Student: A single histidine stands out at this site, amid a mostly helical surface rich in hydrophobic side chains. The target is the cellobiose-specific IIA component of a Bacillota PTS system, and the binder is a nanobody.

Target: MEDNNQFSEENVKNTMNIILNAGDARDFISKALDDVANSNYDNAKENMKKANEKLVKAHRLQTKKIQEEAEGKPIQYSVLFTHAQDTLMTINTEYNLANHLIKIFEKRDCQCKGDLNEKK

Starting nanobody: QVQLVESGGGSVQAGGSLRLSCAASGVTDSIDIMGWFRQAPGKQREFVAAILVSYGATYYADSVKGRFTITRDNAKNTMYLQMDSLKPEDTAVYYCNAIILDSRGKETEYWGQGTQVTVSS

In silico complex, binder last:
């Protein structure tokens, strides 16, 4: 009785926290891409570090929930978790793409400046 | 600006009923999740109920299952908590909560100021 009450409430709260941490990560990714647009690559990398910290928190909560389902613990309904998992995976893909974009544009900006210096 | 405003709180005898309302204003994007939390004096804020807006799925704390019902009026952008068979243990400040998804995919949490519910024996 008491275990089911605490377990069910904790699962809802943890699932909401997956969504909130993933959303925080997306905000930092957006800021990092704005930094890239302004050639502020150090700021972009700092914002990506902050995004990663939020994704680690969200992934920890996701892993805990997946392990509980694999152990056969009773779950009344998991549409909320499905929503949270979709949100997290989408933003994780955005994180990986943003890291690649930062590398691409930083390299191109460095090559452009180097080419100008060589044309003396 | 997003604002959440609770109403419908008050005093009632044990076994009675109350209906709380939460009106959301200033929402220019989609509401992802709406819900209710409560806090009794000297205790931590605890989850009561939530609705996942797009799917209509509802979730309840075990202590309120079968007694409380969360619903939403899409036309008025308002959420309700019907509280039946009230107990003195339900005495608390009830807070409306929403998680709102903007067009860039950021999820932001908003809280109302709370409404008092008092259940006397």
């Amino acid at each position: 009785m008491e275990d089911n009450n605490q377990f069910s409430e904790e699962n809802v709260k943890n699932t909401m926290n997956i969504i909130l941490n993933a959303g925080d990560a997306r905000d930092f990714i957006s800021k990092a891409l704005d930094d890239v647009a302004n050639s502020n690559y150090d700021n972009a990398k700092e914002n990506m570090k902050k995004a990663n910290e939020k994704l680690v928190k969200a992934h920890r909560l996701q892993t805990k929930k997946i392990q509980e389902e694999a152990e056969g613990k009773p779950i009344q309904y998991s549409v909320l978790f499905t929503h949270a998992q979709d949100t997290l995976m989408t933003i994780n893909t955005e994180y990986n793409l943003a890291n690649h974009l930062i590398k691409i544009f930083e390299k191109r900006d460095c090559q452009c400046k180097g080419d100008l210096n060589e044309k003396k | 600006q997003v604002q959440l405003v609770e109403s419908g709180g008050g005093s009632v005898q044990a076994g009675g009923s109350l209906r709380l309302s939460c009106a959301a204003s200033g929402v220019t994007d989609s509401i992802d999740i709406m819900g209710w939390f409560r806090q009794a004096p000297g205790k931590q804020r605890e989850f009561v109920a939530a609705i996942l807006v797009s799917y209509g799925a509802t979730y309840y704390a075990d202590s309120v299952k079968g007694r409380f019902t969360i619903t939403r009026d899409n036309a008025k952008n308002t959420m309700y908590l019907q509280m039946d068979s009230l107990k003195p243990e339900d005495t608390a400040v009830y807070y409306c909560n929403a998680i709102i998804l903007d067009s860039r995919g950021k999820e932001t949490e908003y809280w109302g100021q709370g409404t008092q519910v008092t259940v006397s024996s």

Numbering runs sequentially along each chain, with no antibody scheme. How does the nanobody sit?

Tutor: All the structures and outcomes here are computed predictions, untested by experiment. Asp32 in CDR1 hydrogen-bonds to that histidine, target His83. CDR2 covers target Val79 and Leu80, while CDR3 lies along the target helix from Met16 to Asp27. We compare each mutant with the template, the best design so far.

Student: Does T108E in CDR3 give better affinity than the starting design has?

Tutor: No, predicted affinity is about equal. Thr108 has no steady contact, and glutamate only grazes target Leu20, so this position seems to contribute little. The template is unchanged.

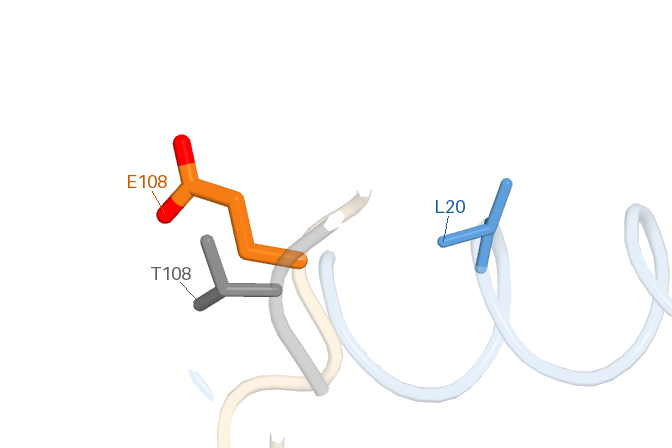
T108E near target Leu20, with the old side chain gray, the new one orange and target residues blue. Only one of the repeated predictions is pictured each time, with dashes for its possible hydrogen bonds; the discussion ignores those that don't recur across predictions.

Student: What's the effect of A50R+A57L+G105Y on binding?

Tutor: Strongly negative, in the prediction. In CDR2, Ala50 brushes target Met16 and Ala57 has no lasting contact; in CDR3, Gly105 skims target Gly23 and Arg26. The mutant cannot be placed reliably, so there are no new contacts to read. Three small residues become bulky, and crowding is plausible, but we can't blame any one of them. We keep the template.

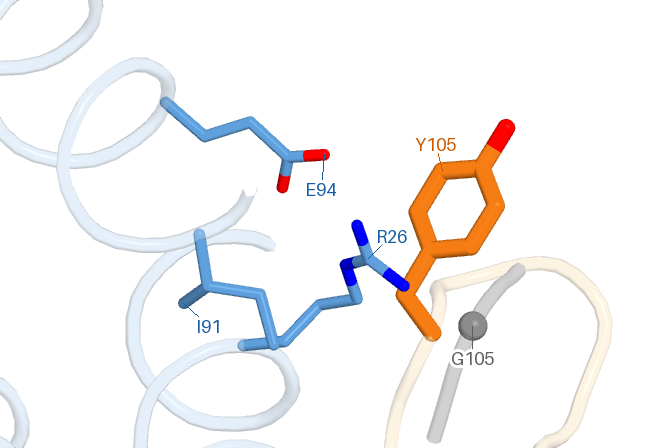
G105Y laid onto the earlier design's pose, with target Arg26, Ile91 and Glu94.

Student: If we introduce D32L+Y55W+I99V, should we expect improvement?

Tutor: No, expect a large decline. Leucine cannot make Asp32's hydrogen bond to target His83. Tryptophan enlarges CDR2's Tyr55, which rests on target Val79, and valine shortens CDR3's Ile99, which lies against target Met16 and Leu20. Any of these might matter, but no dependable pose emerges. All three are dropped.

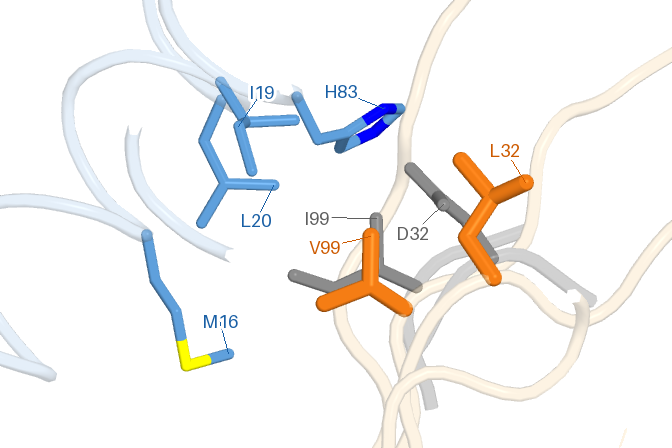
I99V and D32L with target Met16, Ile19, Leu20 and His83.

Student: Does the nanobody bind better with E107Y in CDR3?

Tutor: Yes, it is predicted to bind better. Glu107 lies against target Ile19 and Gly23. Tyrosine keeps both and also reaches target Leu20 and Thr87. Glycine has no side chain, so it leaves space on the helix face, and a broad ring probably covers that mostly nonpolar patch better than a carboxylate does. This mutant becomes the template.

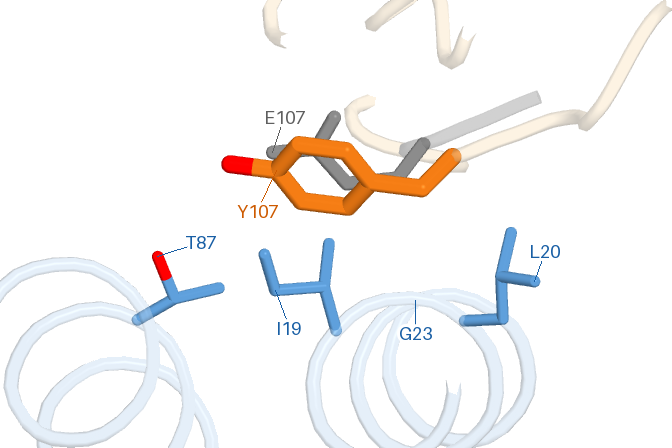
E107Y with target Ile19, Leu20, Gly23 and Thr87.

Student: If we make I33L+I99V+L101V, does binding suffer?

Tutor: Yes, modelled binding suffers. Ile33 in CDR1 spans target Met16 and Leu80, but leucine keeps only Leu80. Val99 also lets go of target Met16, while position 101 in CDR3 just brushes target Arg26 either way. The nanobody also loses Tyr107's contact with target Leu20 and Arg104's salt bridge to target Asp27. Together, these conservative swaps seem to loosen the hydrophobic fit, so the template stands.

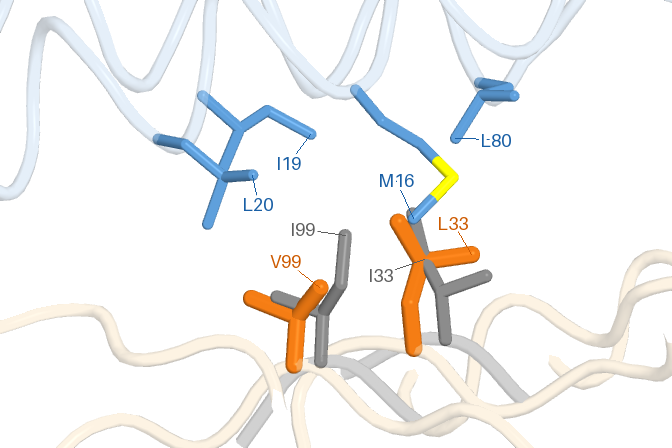
I33L and I99V with target Met16, Ile19, Leu20 and Leu80.

Student: Does D32S+L52F+Y59L give better affinity than the template has?

Tutor: No, predicted affinity is poorer. Ser32 still hydrogen-bonds to target His83 but no longer packs against it. In CDR2, Phe52 keeps Leu52's contacts with target Val79 and Leu80 but loses His83. Leu59 touches target Phe7, giving up Tyr59's packing and backbone hydrogen bond at target Leu80. Thinner cover of the histidine and the missing bond are both plausible causes. None of these is kept.

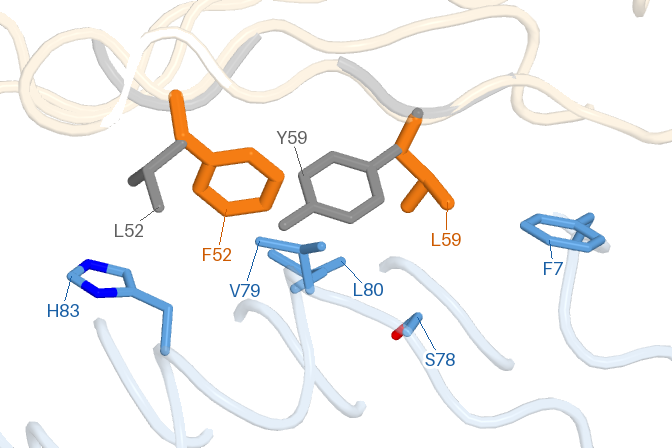
Y59L and L52F with target Phe7, Ser78, Val79, Leu80 and His83, the old binder laid onto the new pose.

Student: What's the effect of Y107T?

Tutor: Negative, as computed. Where tyrosine covers target Ile19, Leu20, Gly23 and Thr87, threonine merely grazes Gly23 and Arg26. Framework Phe47 gains target Lys13, but Ile99 loses target Met16 and Arg104 loses its salt bridge. Removing the original charge is apparently not enough: this position seems to need reach as well. Tyr107 stays.

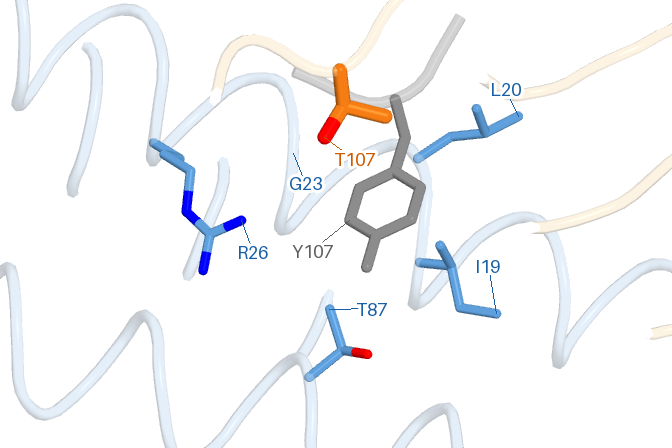
Y107T with target Ile19, Leu20, Gly23, Arg26 and Thr87.

Student: Should we expect improvement from D32H+L52F+Y107W?

Tutor: No, expect a steep decline. Asp32 and Leu52 both meet target His83, and Tyr107 lies over target Gly23. All three become bulkier, which could overfill the interface. With no trustworthy pose, that remains a guess, and tryptophan cannot be judged separately. The template remains.

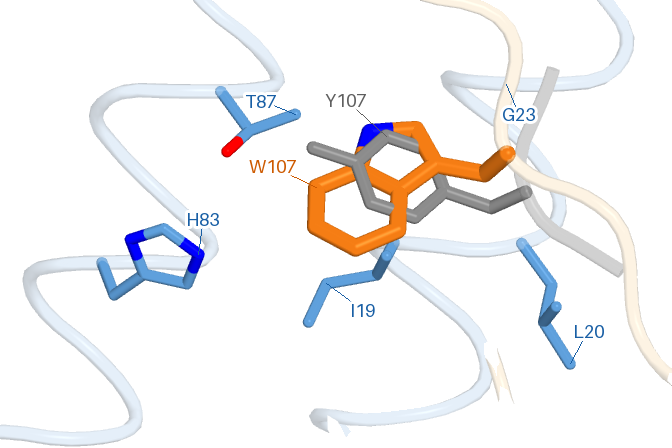
Y107W with target Ile19, Leu20, Gly23, His83 and Thr87.

Student: Does the nanobody bind better with A57S?

Tutor: No, about the same in the prediction. Alanine and serine both make only glancing contact with target Val79, and the added hydroxyl finds no target partner. The template keeps alanine.

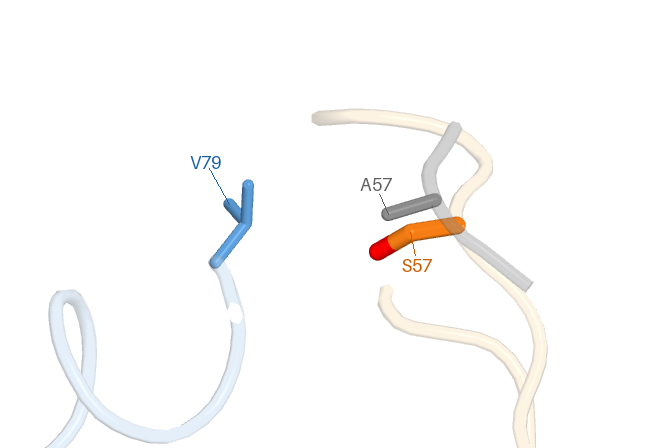
A57S beside target Val79.

Student: If we make A57S+Y59D+E109L, does binding suffer?

Tutor: No, predicted binding actually improves. Tyr59 packs against target Leu80 and bonds to its backbone. Asp59 hydrogen-bonds to target Ser78 and the backbones of Val79 and Leu80, and also touches Phe7. A carboxylate suits such a spot, where a loop enters a helix and backbone NH groups often lack partners. Ser57 now settles against target Val79, and Leu109 in CDR3 keeps glutamate's contact with target Leu20.

The surroundings shift too. Ile33 trades target Met16 for His83, and framework Phe37 gains target Val12 and Met16. Phe47 leaves target Glu9, as does framework Glu46, separating two like charges. This mutant alone cannot divide the credit, and all three mutations enter the template.

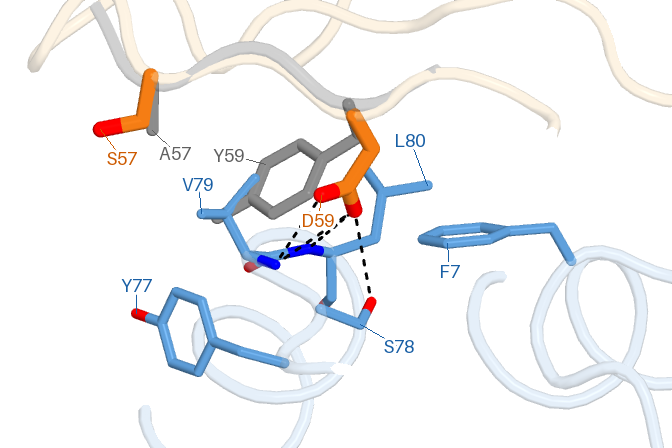
Y59D and A57S with target Phe7, Tyr77, Ser78, Val79 and Leu80, the old binder laid onto the new pose.

Student: Does D32H+S57M+T58Q give better affinity than this template has?

Tutor: No, predicted affinity is far poorer. Yet His32 keeps the hydrogen bond and packing with target His83, Met57 still rests on target Val79, and CDR2's position 58 still just brushes that valine. Ile33 loses target His83 and Gly105 loses a backbone hydrogen bond to target Arg26, while Arg104 gains a bond to target Ser30. These modest shifts don't explain so large a drop. The mutant is set aside.

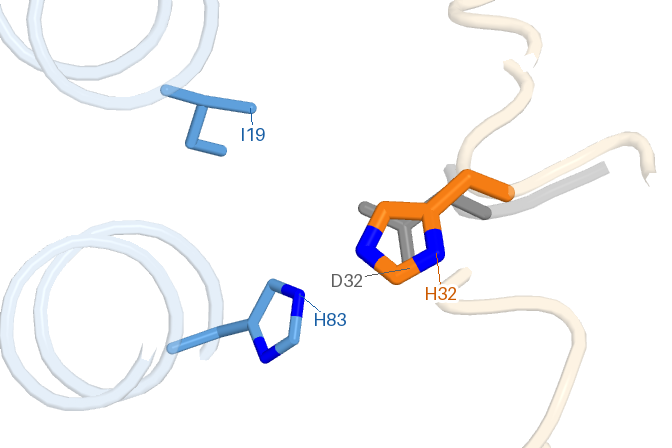
D32H with target Ile19 and His83.

Student: What's the effect of G105A on binding?

Tutor: The predicted effect is negative. Alanine packs against target Arg26 but loses glycine's backbone hydrogen bond to it, and Tyr107 slips off target Leu20. Ile99 gains target Ile19 and framework Arg45 forms a salt bridge with target Glu9, evidently without compensating. The loop may need glycine's small size or backbone freedom, which would also fit the earlier mutant carrying Tyr105. Glycine stays.

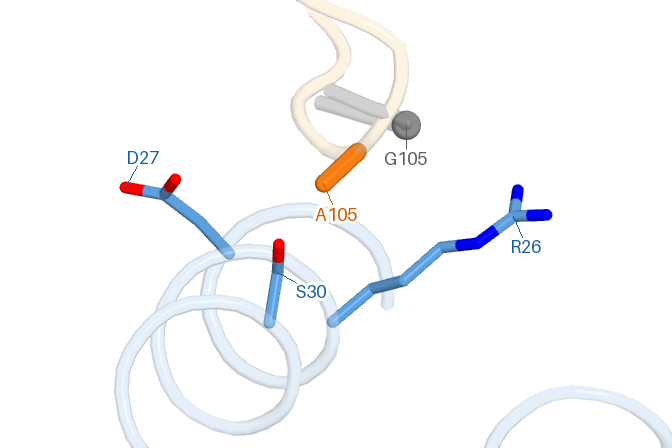
G105A with target Arg26, Asp27 and Ser30.

Student: If we introduce L52M, should we expect the nanobody to improve?

Tutor: No, expect a decline. Methionine keeps leucine's contacts with target Val79 and His83 and adds Leu80. Ile99 gains target Ile19 and Leu109 gains target Met16, although Tyr107 again loses target Leu20. The contacts give no clear reason; perhaps compact, branched leucine fits better than flexible methionine or the phenylalanine seen earlier. We retain Leu52.

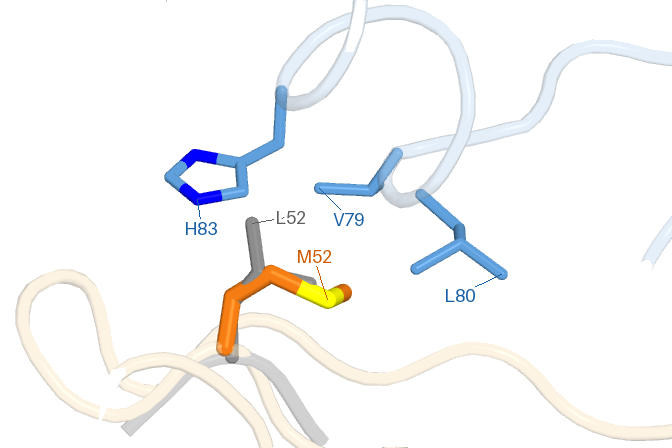
L52M with target Val79, Leu80 and His83.

Student: Does it bind better with D59Y, restoring the original residue?

Tutor: No, worse, according to the prediction. Tyrosine packs against target Leu80 and bonds to its backbone, but the hydrogen bonds to target Ser78 and Val79 vanish. Glu46 returns close to target Glu9. Phe47 trades target Leu80 for a backbone bond to Glu9, Phe37 trades target Val12 for Lys13, and Ile33 leaves target His83. This reversal isolates Asp59 as a real contributor, probably through both its bonds and the way it seats the nanobody. It stays.

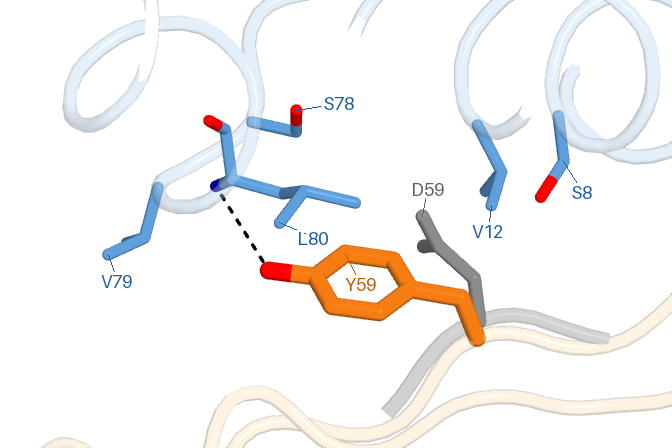
D59Y with target Ser8, Val12, Ser78, Val79 and Leu80, the old binder laid onto the new pose.

Student: If we make T58I+N97Q+L109K, does binding suffer?

Tutor: No, modelled binding improves. Ile58 only skims target Val79, as threonine does, and Gln97 in CDR3 only skims target Met16, as asparagine does. Lys109 has less contact with target Leu20 than leucine has. The gains lie elsewhere: Ile33 recovers target Met16 while Phe37 loses it, Arg104 hydrogen-bonds to target Ser30, and Lys106 meets target Gly23. The effect may be indirect, and no single mutation can claim it. All three are carried forward.

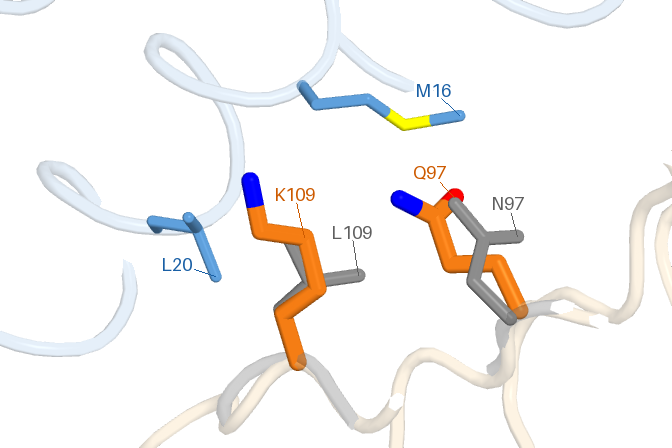
L109K and N97Q with target Met16 and Leu20.

Student: Which design comes out best overall?

Tutor: That last mutant, which carries A57S+T58I+Y59D+N97Q+E107Y+E109K relative to the start. It is predicted to bind far better than the starting design, with a confidently modelled interface.

Final nanobody: QVQLVESGGGSVQAGGSLRLSCAASGVTDSIDIMGWFRQAPGKQREFVAAILVSYGSIDYADSVKGRFTITRDNAKNTMYLQMDSLKPEDTAVYYCQAIILDSRGKYTKYWGQGTQVTVSS

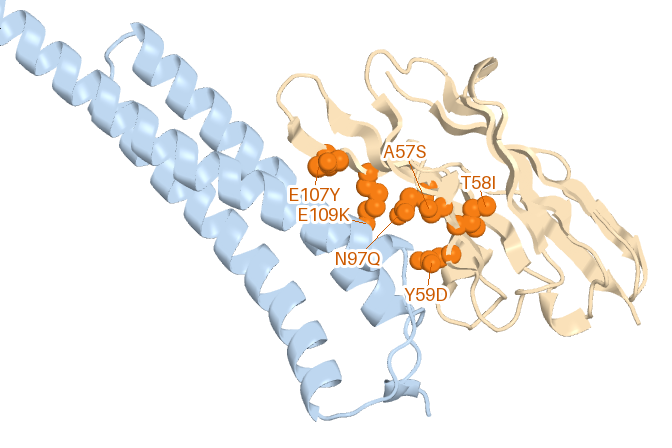
The whole final complex, with the target pale blue, the binder pale orange and side chains that differ from the start as orange spheres.

Student: So what does this target want from a binder?

Tutor: The predictions most clearly favor two features: aspartate at position 59, bonding to target Ser78 and the backbone of Val79 and Leu80, and tyrosine at 107, covering target Ile19, Leu20, Gly23 and Thr87. They also favor Leu52 against target Val79 and His83, and Gly105 with its backbone bonded to target Arg26.

Around these, the best model has Ile33 and Ile99 on target Met16, Phe37 and Phe47 on target Val12, and Arg104 paired with target Asp27 and Asp34. Asp32 holds target His83, and every mutant replacing it fares worse, though always alongside other mutations. Positions 57 and 108 tolerate the modest swaps made singly, and 109 need not be hydrophobic.

The predictions argue against shrinking 107, adding a side chain at 105, enlarging several interface residues at once, or trimming the hydrophobic cover of target Met16. Extra contacts alone are a poor guide, since a mutant can gain several and still be predicted to bind worse.